# A nanobody at the surface of a DUF1330 protein

The starting design is a nanobody that lays its CDR3 loop along a helical face of its target, a DUF1330 domain-containing protein, while CDR2 meets a charged patch on the neighbouring strands. All structures and effects here come from a prediction model, and real binding may differ.

Target: MSKAYWVSCYREISDPKKYASYIQLAIPAIAAGGGVFLARDVAAYAYEDGQQDRTIIIEFPDLESARATHDGEAYAAALEALGDGAVRDIRLVGGVSQA

Starting nanobody: QVQLVESGGGLVQAGDSLRLSCAASGRADYIMAVAWFRQAPGKEREFVAAIGLNRGRTYYADSVRGRFTISKDNAKNTVNLRMNSLKSEDTAIYYCAATYSDDDVVVLSADLYAYWGQGTQVTVSS

Structure prediction before any mutation:
């Protein structure tokens, strides 16, 4: 089975309290779903329409586990805590097949 | 669960130096920033210094800038606060705290830290 990737590009963090509350809930939810953080930083470089904002890459065992994590109750609680405190572009994508 | 343990506090005279250490254990691999806060008797807890664990960016309260230095030791998984030129107004309980974000908007606020140590007393006599 190919790995899958949760890619999150932040556009704005307007409420630091909601953001901090979200992270406290989101990290355990992601870990429980089998997610492993590969990147957690502000983008070092941005090109074309890219923005130098916080960029997250999380690896999952497969696309189903990434989707189940995002759609699960634990992550839903994290989203409730976040509310309107940040704007993100989040994509789940399958990795290329490995030999 | 992350456990934080402070050490290195004590009684010193004004002008002396002390080094505080904060040891992290447990599931600390998601922690992105560590800070020192202090609380003097009858006062609110105040920010002292913080360090982002990914890039090593440091933050200092104006009252300690130039006298205190925060640093990390990745091999020992500790964060240290070297306090030079201590003054009587530095007398306080010093707390180590850890949080999941190194964003500037999070690092400076006590209420955005998830884990706290028990504190270590620093007393500076005249």
């Amino acid at each position: 089975m190919s790995k899958a990737y949760w890619v999150s590009c932040y556009r704005e963090i307007s409420d630091p309290k909601k953001y901090a509350s979200y992270i406290q809930l989101a990290i355990p939810a992601i870990a429980a779903g089998g997610g492993v953080f590969l990147a957690r930083d502000v983008a070092a470089y941005a090109y074309e329409d890219g923005q130098q904002d916080r960029t997250i890459i999380i690896e999952f065992p497969d696309l189903e586990s990434a989707r189940a994590t995002h759609d699960g109750e634990a992550y839903a609680a994290a989203l409730e805590a976040l509310g309107d405190g940040a704007v993100r572009d989040i994509r789940l994508v399958g990795g290329v097949s490995q030999a | 669960q992350v456990q934080l343990v402070e050490s290195g506090g004590g009684l010193v005279q004004a002008g002396d130096s002390l080094r505080l250490s904060c040891a992290a254990s447990g599931r600390a691999d998601y922690i992105m920033a560590v800070a020192w806060f202090r609380q003097a008797p009858g006062k609110e807890r105040e920010f002292v210094a913080a360090i982002g664990l990914n890039r090593g960016r440091t933050y200092y309260a104006d009252s300690v800038r130039g006298r205190f230095t925060i640093s990390k030791d990745n091999a020992k998984n500790t964060v240290n606060l070297r306090m030079n030129s201590l003054k009587s107004e530095d007398t306080a309980i010093y707390y180590c705290a850890a949080t999941y974000s190194d964003d500037d908007v999070v690092v400076l606020s006590a209420d955005l830290y998830a884990y706290w140590g028990q504190g270590t007393q620093v007393t500076v006599s005249s």

Numbering is sequential along each chain, not by an antibody scheme. The binder's Tyr100 lies against the target's Ile23, Gln24 and Ile27, with Tyr30 of CDR1 nearby. Its Asp102 and Asp103 pair with target Arg54, and its Asn54 and Arg55 meet target Asp41. Each trial alters the best design so far, the parent sequence, and is judged against it.

## The CDR3 loop

What does Y100L+S101E do in CDR3? It brings a large predicted loss. The model can no longer place the binder reliably. Both Tyr100's ring and the small Ser101, which brushes target Tyr19 and Ile23, are replaced, so either change could be responsible.

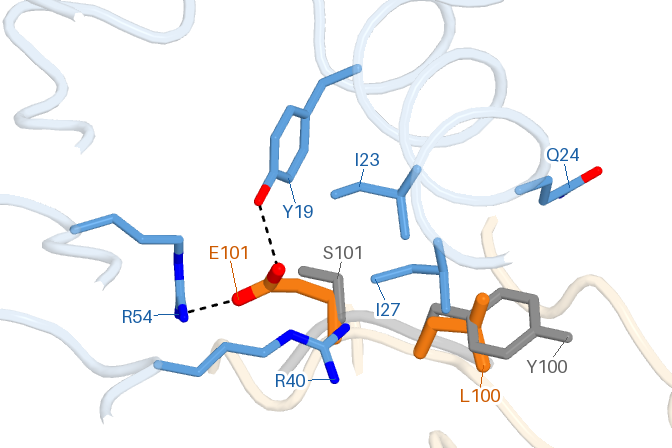
Y100L+S101E near target Tyr19, Ile23 and Ile27, with old side chains gray, new ones orange and target residues blue. Only one of the repeated predictions is pictured each time, with dashes for its possible hydrogen bonds; the text follows the consensus of the predictions, so the two can differ.

How does S101L+D102Q fare? The pair is expected to hurt. It enlarges position 101 and removes the charge behind Asp102's salt bridge to target Arg54, and the binding pose becomes uncertain.

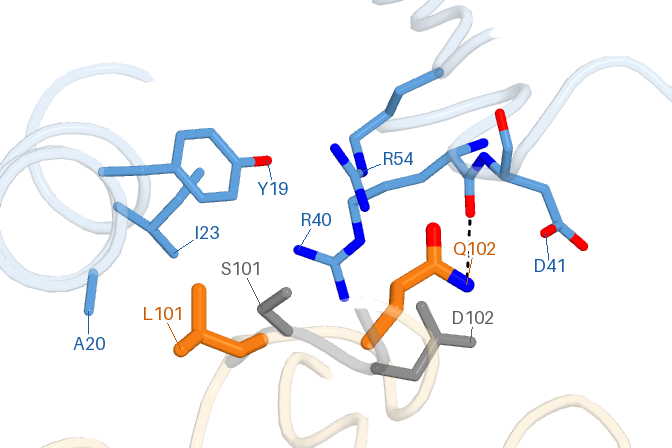
S101L+D102Q beside target Tyr19, Ile23 and Arg54.

And S101E alone? This is a predicted loss, again without a dependable pose. Serine contributes little contact, so the likely difficulty is fitting a longer, charged side chain beside target Tyr19 and Ile23.

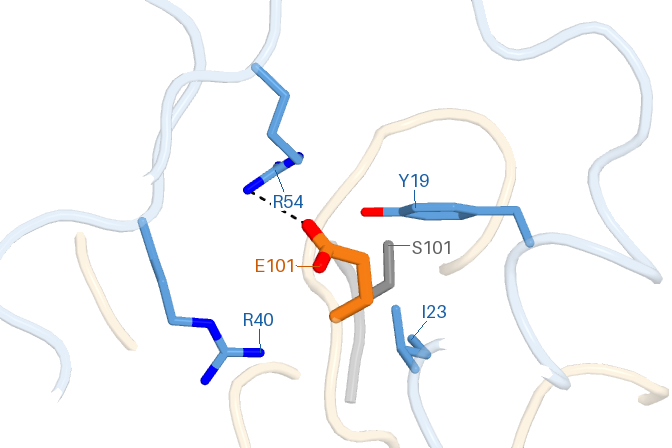
S101E near target Tyr19 and Ile23.

Further along the loop, what about V106T+L112V? It is expected to hurt. Thr106 still touches target Tyr19, but the shorter Val112 lets go of target Pro16 and Lys17, keeping Ala20 and adding a backbone hydrogen bond to Gln24. Reduced nonpolar contact may be the cost.

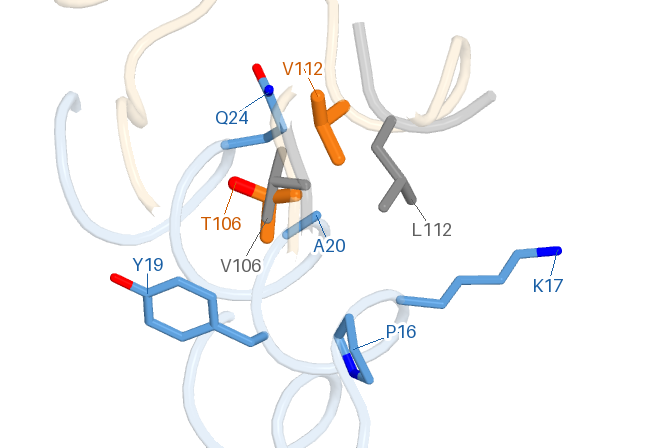
V106T+L112V with target Pro16, Lys17, Tyr19 and Ala20.

What happens with D102E? The predicted loss is large, and no reliable pose emerges. Glutamate keeps the charge and adds just one methylene, suggesting that the pairing with target Arg54 depends on geometry as well.

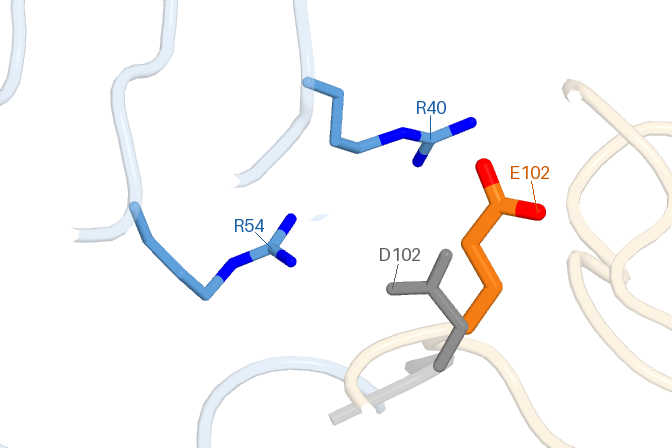
D102E near target Arg40 and Arg54.

## The helical face and its edges

What comes of R27K+A114P, in CDR1 and CDR3? The pair is expected to help and becomes the parent sequence. Lys27 gives up the arginine's faint contact with target Ala31, while Pro114 rests against target Gln24 as alanine did. Proline might stiffen the loop, but the contacts do not explain the gain.

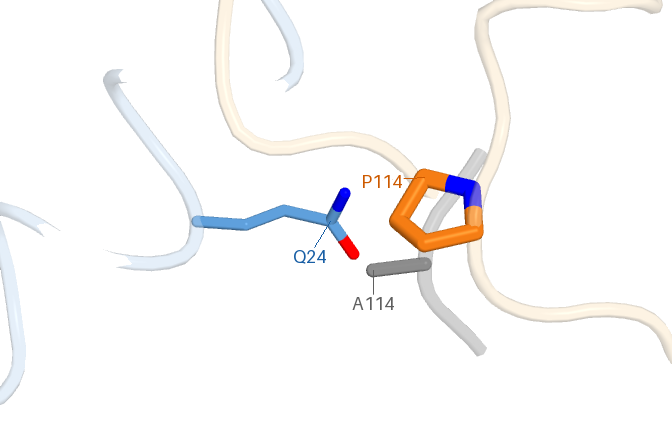
A114P beside target Gln24.

How does Y100T+V105L compare? It is expected to hurt considerably. Leu105 adds target Ile13 to its Pro16 contact, but Thr100 keeps only its backbone hydrogen bond to target Arg40 and loses the helix. Binder Tyr30 and Asn54 lose hydrogen bonds too.

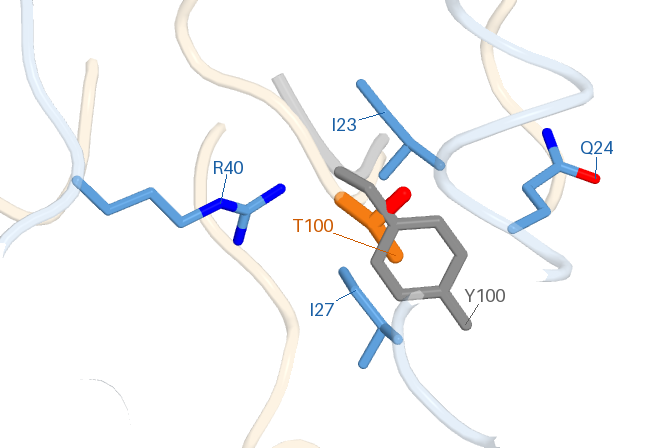
Y100T with target Ile23, Gln24, Ile27 and Arg40.

## Around the charged strands

What does R55K+S101L do across CDR2 and CDR3? A large predicted loss follows. Lys55 preserves the salt bridge to target Asp41, and Leu101 presses against target Tyr19 and Ala20. However, Tyr100 leaves target Ile23, and Tyr30 and Asn54 lose hydrogen bonds, as though the added bulk displaces the binder.

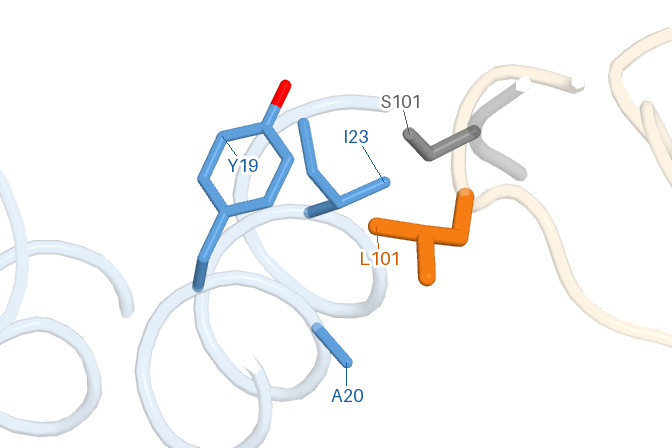
S101L against target Tyr19, Ala20 and Ile23.

What about Y30P+D103Y? This pair is expected to hurt badly, and the pose is unresolved. Proline removes an aromatic ring from target Ile27 and Phe37, while tyrosine removes Asp103's charge from target Arg54.

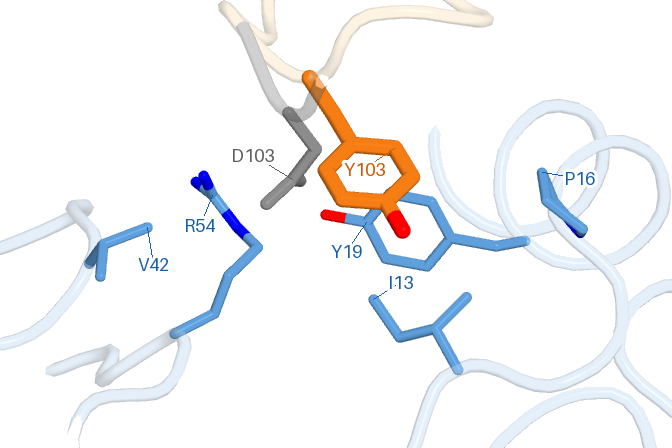
D103Y near target Pro16, Tyr19 and Arg54.

How does N54R+D103E turn out? It is another large predicted loss. The binder's new arginine lies along target Arg40 and Asp41, but Glu103 finds no lasting partner. Binder Asp104 takes up a salt bridge to target Arg54, and Tyr100 slips off target Ile23, suggesting a rearranged loop.

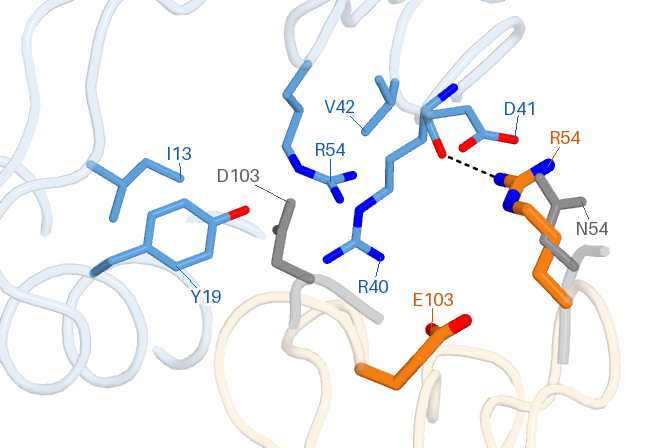
N54R+D103E among target Tyr19, Arg40, Asp41 and Arg54.

What is the effect of R55S in CDR2? Essentially no change is predicted, and the parent sequence stays. Serine only grazes target Asp41, so the arginine's salt bridge seems to be worth little in this design.

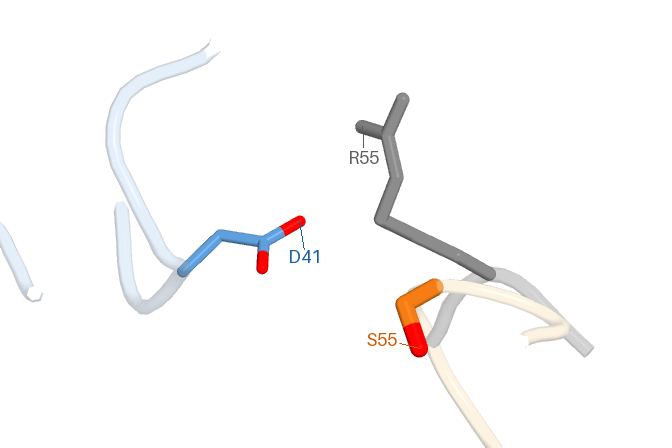
R55S next to target Asp41.

## Side chains along the helices

What does Y100V do by itself? It is expected to hurt greatly. Valine still touches target Ile23 and Gln24 but falls short of Ile27, while Tyr30 loses its contacts with target Phe37 and Arg40. The large ring may help seat CDR1 as well as CDR3.

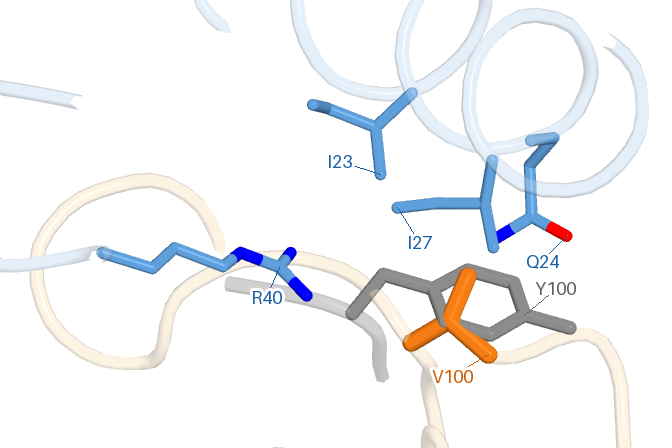
Y100V with target Ile23, Gln24 and Ile27.

And Y30H+L112N? The result is a predicted loss. His30 stays against target Ile27 and Phe37 without the backbone hydrogen bond to Arg40, and Asn112 retains only target Ala20. As with valine at 112, target Pro16 and Lys17 are released, though neither trial isolates that position.

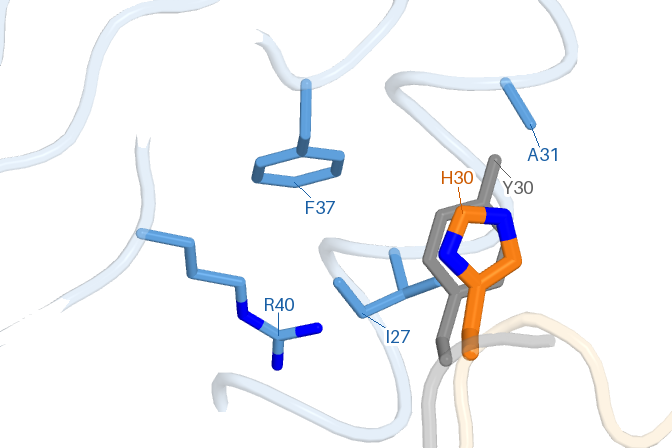
Y30H near target Ile27, Phe37 and Arg40.

Where does S101L+V106Y lead? It leads to a large predicted loss, with no trustworthy placement. Both substitutions enlarge residues beside target Tyr19, so crowding is a plausible cause.

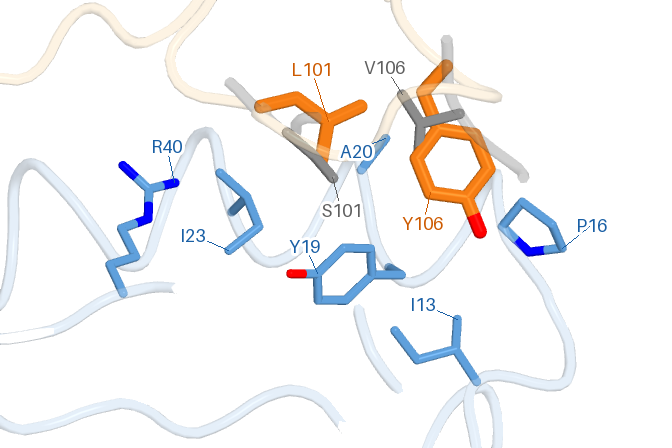
S101L+V106Y around target Tyr19, Ala20 and Ile23.

How does D103Y fare on its own? It is expected to hurt substantially. The ring touches target Ile13, Pro16 and Tyr19, but the salt bridge to Arg54 and hydrogen bond to Tyr19 disappear. Binder Tyr100 and Val106 also lose helix contacts. New nonpolar contact apparently cannot replace a well-placed carboxylate.

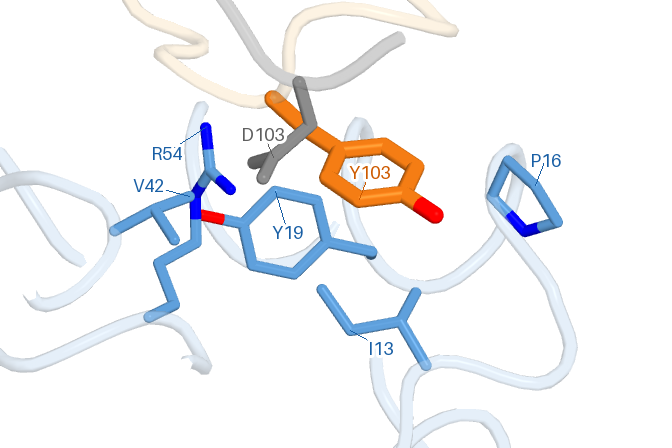
D103Y with target Ile13, Pro16, Tyr19 and Arg54.

## CDR2 and the aromatic positions

What happens with G52R in CDR2? This is a predicted gain, and it joins the parent sequence. Where glycine made no steady contact, arginine forms a salt bridge with target Asp41, which seems to outweigh its closeness to the like-charged target Arg54. Tyr30 moves from target Phe37 and Arg40 toward Pro28 and Ala31, and Thr99 gains a hydrogen bond to target Gln24.

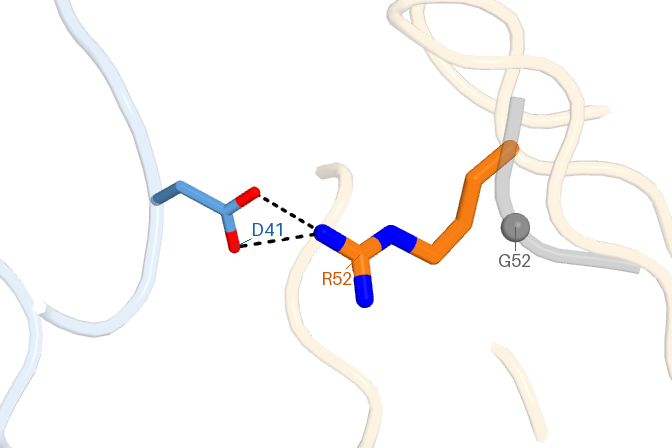
G52R beside target Asp41.

What follows from R55G+Y100K? The pair is expected to hurt severely, leaving the pose in doubt. Glycine removes a salt bridge to target Asp41, and lysine puts a charge where the ring covered target Ile27 and Pro28. The earlier tolerance of R55S makes Y100K the likelier cause.

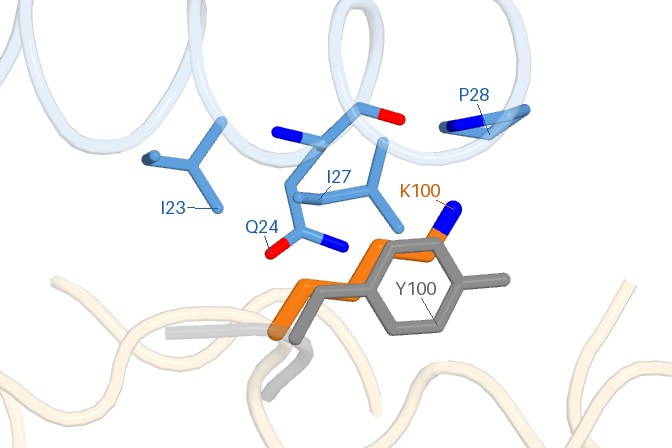
Y100K laid onto the earlier design's pose, near target Gln24, Ile27 and Pro28.

How about Y30F+L53W, in CDR1 and CDR2? It is expected to help, and both substitutions are carried forward. Phe30 keeps tyrosine's contacts with target Ile27, Pro28 and Ala31, a nonpolar patch with no evident need for a hydroxyl. Trp53, like leucine, has no steady target contact. Asn54 gains a hydrogen bond to the backbone of target Arg40 while Leu112 leaves target Ala20, and neither substitution can be credited alone.

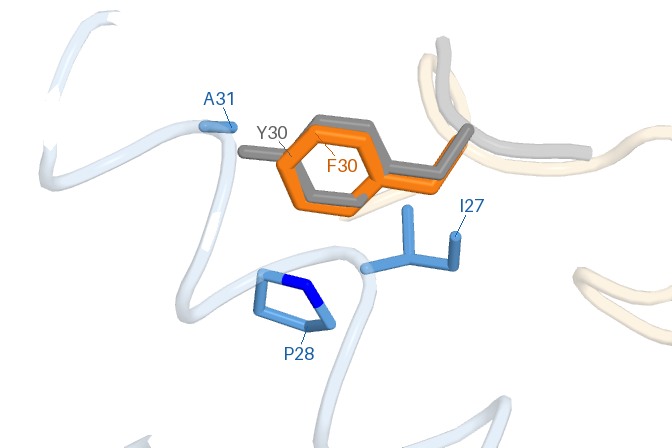
Y30F against target Ile27, Pro28 and Ala31.

What does Y100I+V106I do in CDR3? The predicted loss is large. Ile106 keeps valine's contacts with target Tyr19 and Ala20. Ile100 picks up target Ile23 but loses Pro28 and the backbone hydrogen bond to Gln24, and Thr99 loses its bond to Gln24 too. This again suggests that a nonpolar chain is a poor stand-in for the ring.

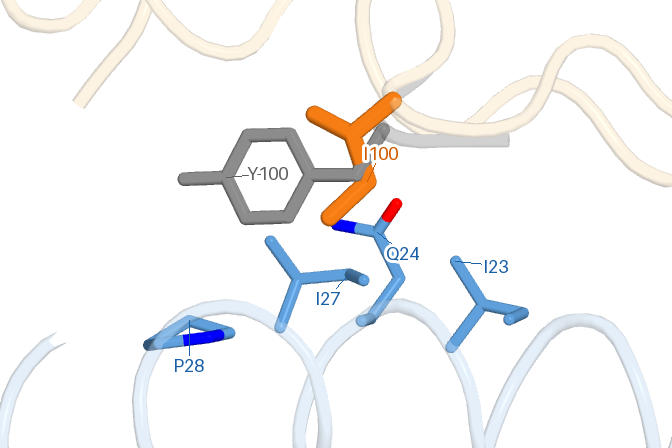
Y100I with target Ile23, Gln24, Ile27 and Pro28.

## What this target wants

The best design carries R27K+Y30F+G52R+L53W+A114P. It is a large predicted gain over the start, with a confidently modelled interface.

Final nanobody: QVQLVESGGGLVQAGDSLRLSCAASGKADFIMAVAWFRQAPGKEREFVAAIRWNRGRTYYADSVRGRFTISKDNAKNTVNLRMNSLKSEDTAIYYCAATYSDDDVVVLSADLYPYWGQGTQVTVSS

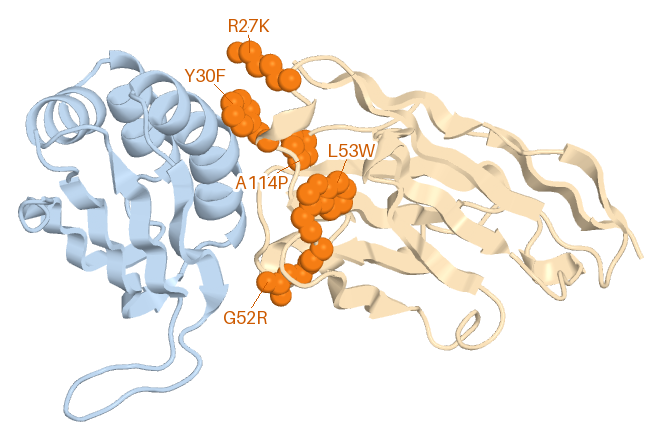
The final complex, with the target pale blue, the binder pale orange and the side chains that differ from the start as orange spheres.

The predictions favor aromatic rings at binder positions 100 and 30, covering the helix around target Ile27 and Pro28. Tyrosine outperforms every variant tried at 100, and phenylalanine is accepted at 30. Nonpolar Val105, Val106 and Leu112 cover the stretch from target Pro16 to Ala20, with Pro114 against target Gln24.

On the strands, the model prefers short acidic side chains, Asp102 and Asp103, facing target Arg54, with Asp102 also pairing with target Arg40. Target Asp41 is well served by the binder's Arg52 and Asn54, whereas Arg55 looks dispensable in its one solo test, made before Arg52 arrives.

The changes to avoid are enlarging Ser101, lengthening or neutralizing either aspartate, replacing Tyr100's ring and, less certainly, shortening Leu112. A new local contact is not enough for a predicted gain when it unsettles the rest of the interface.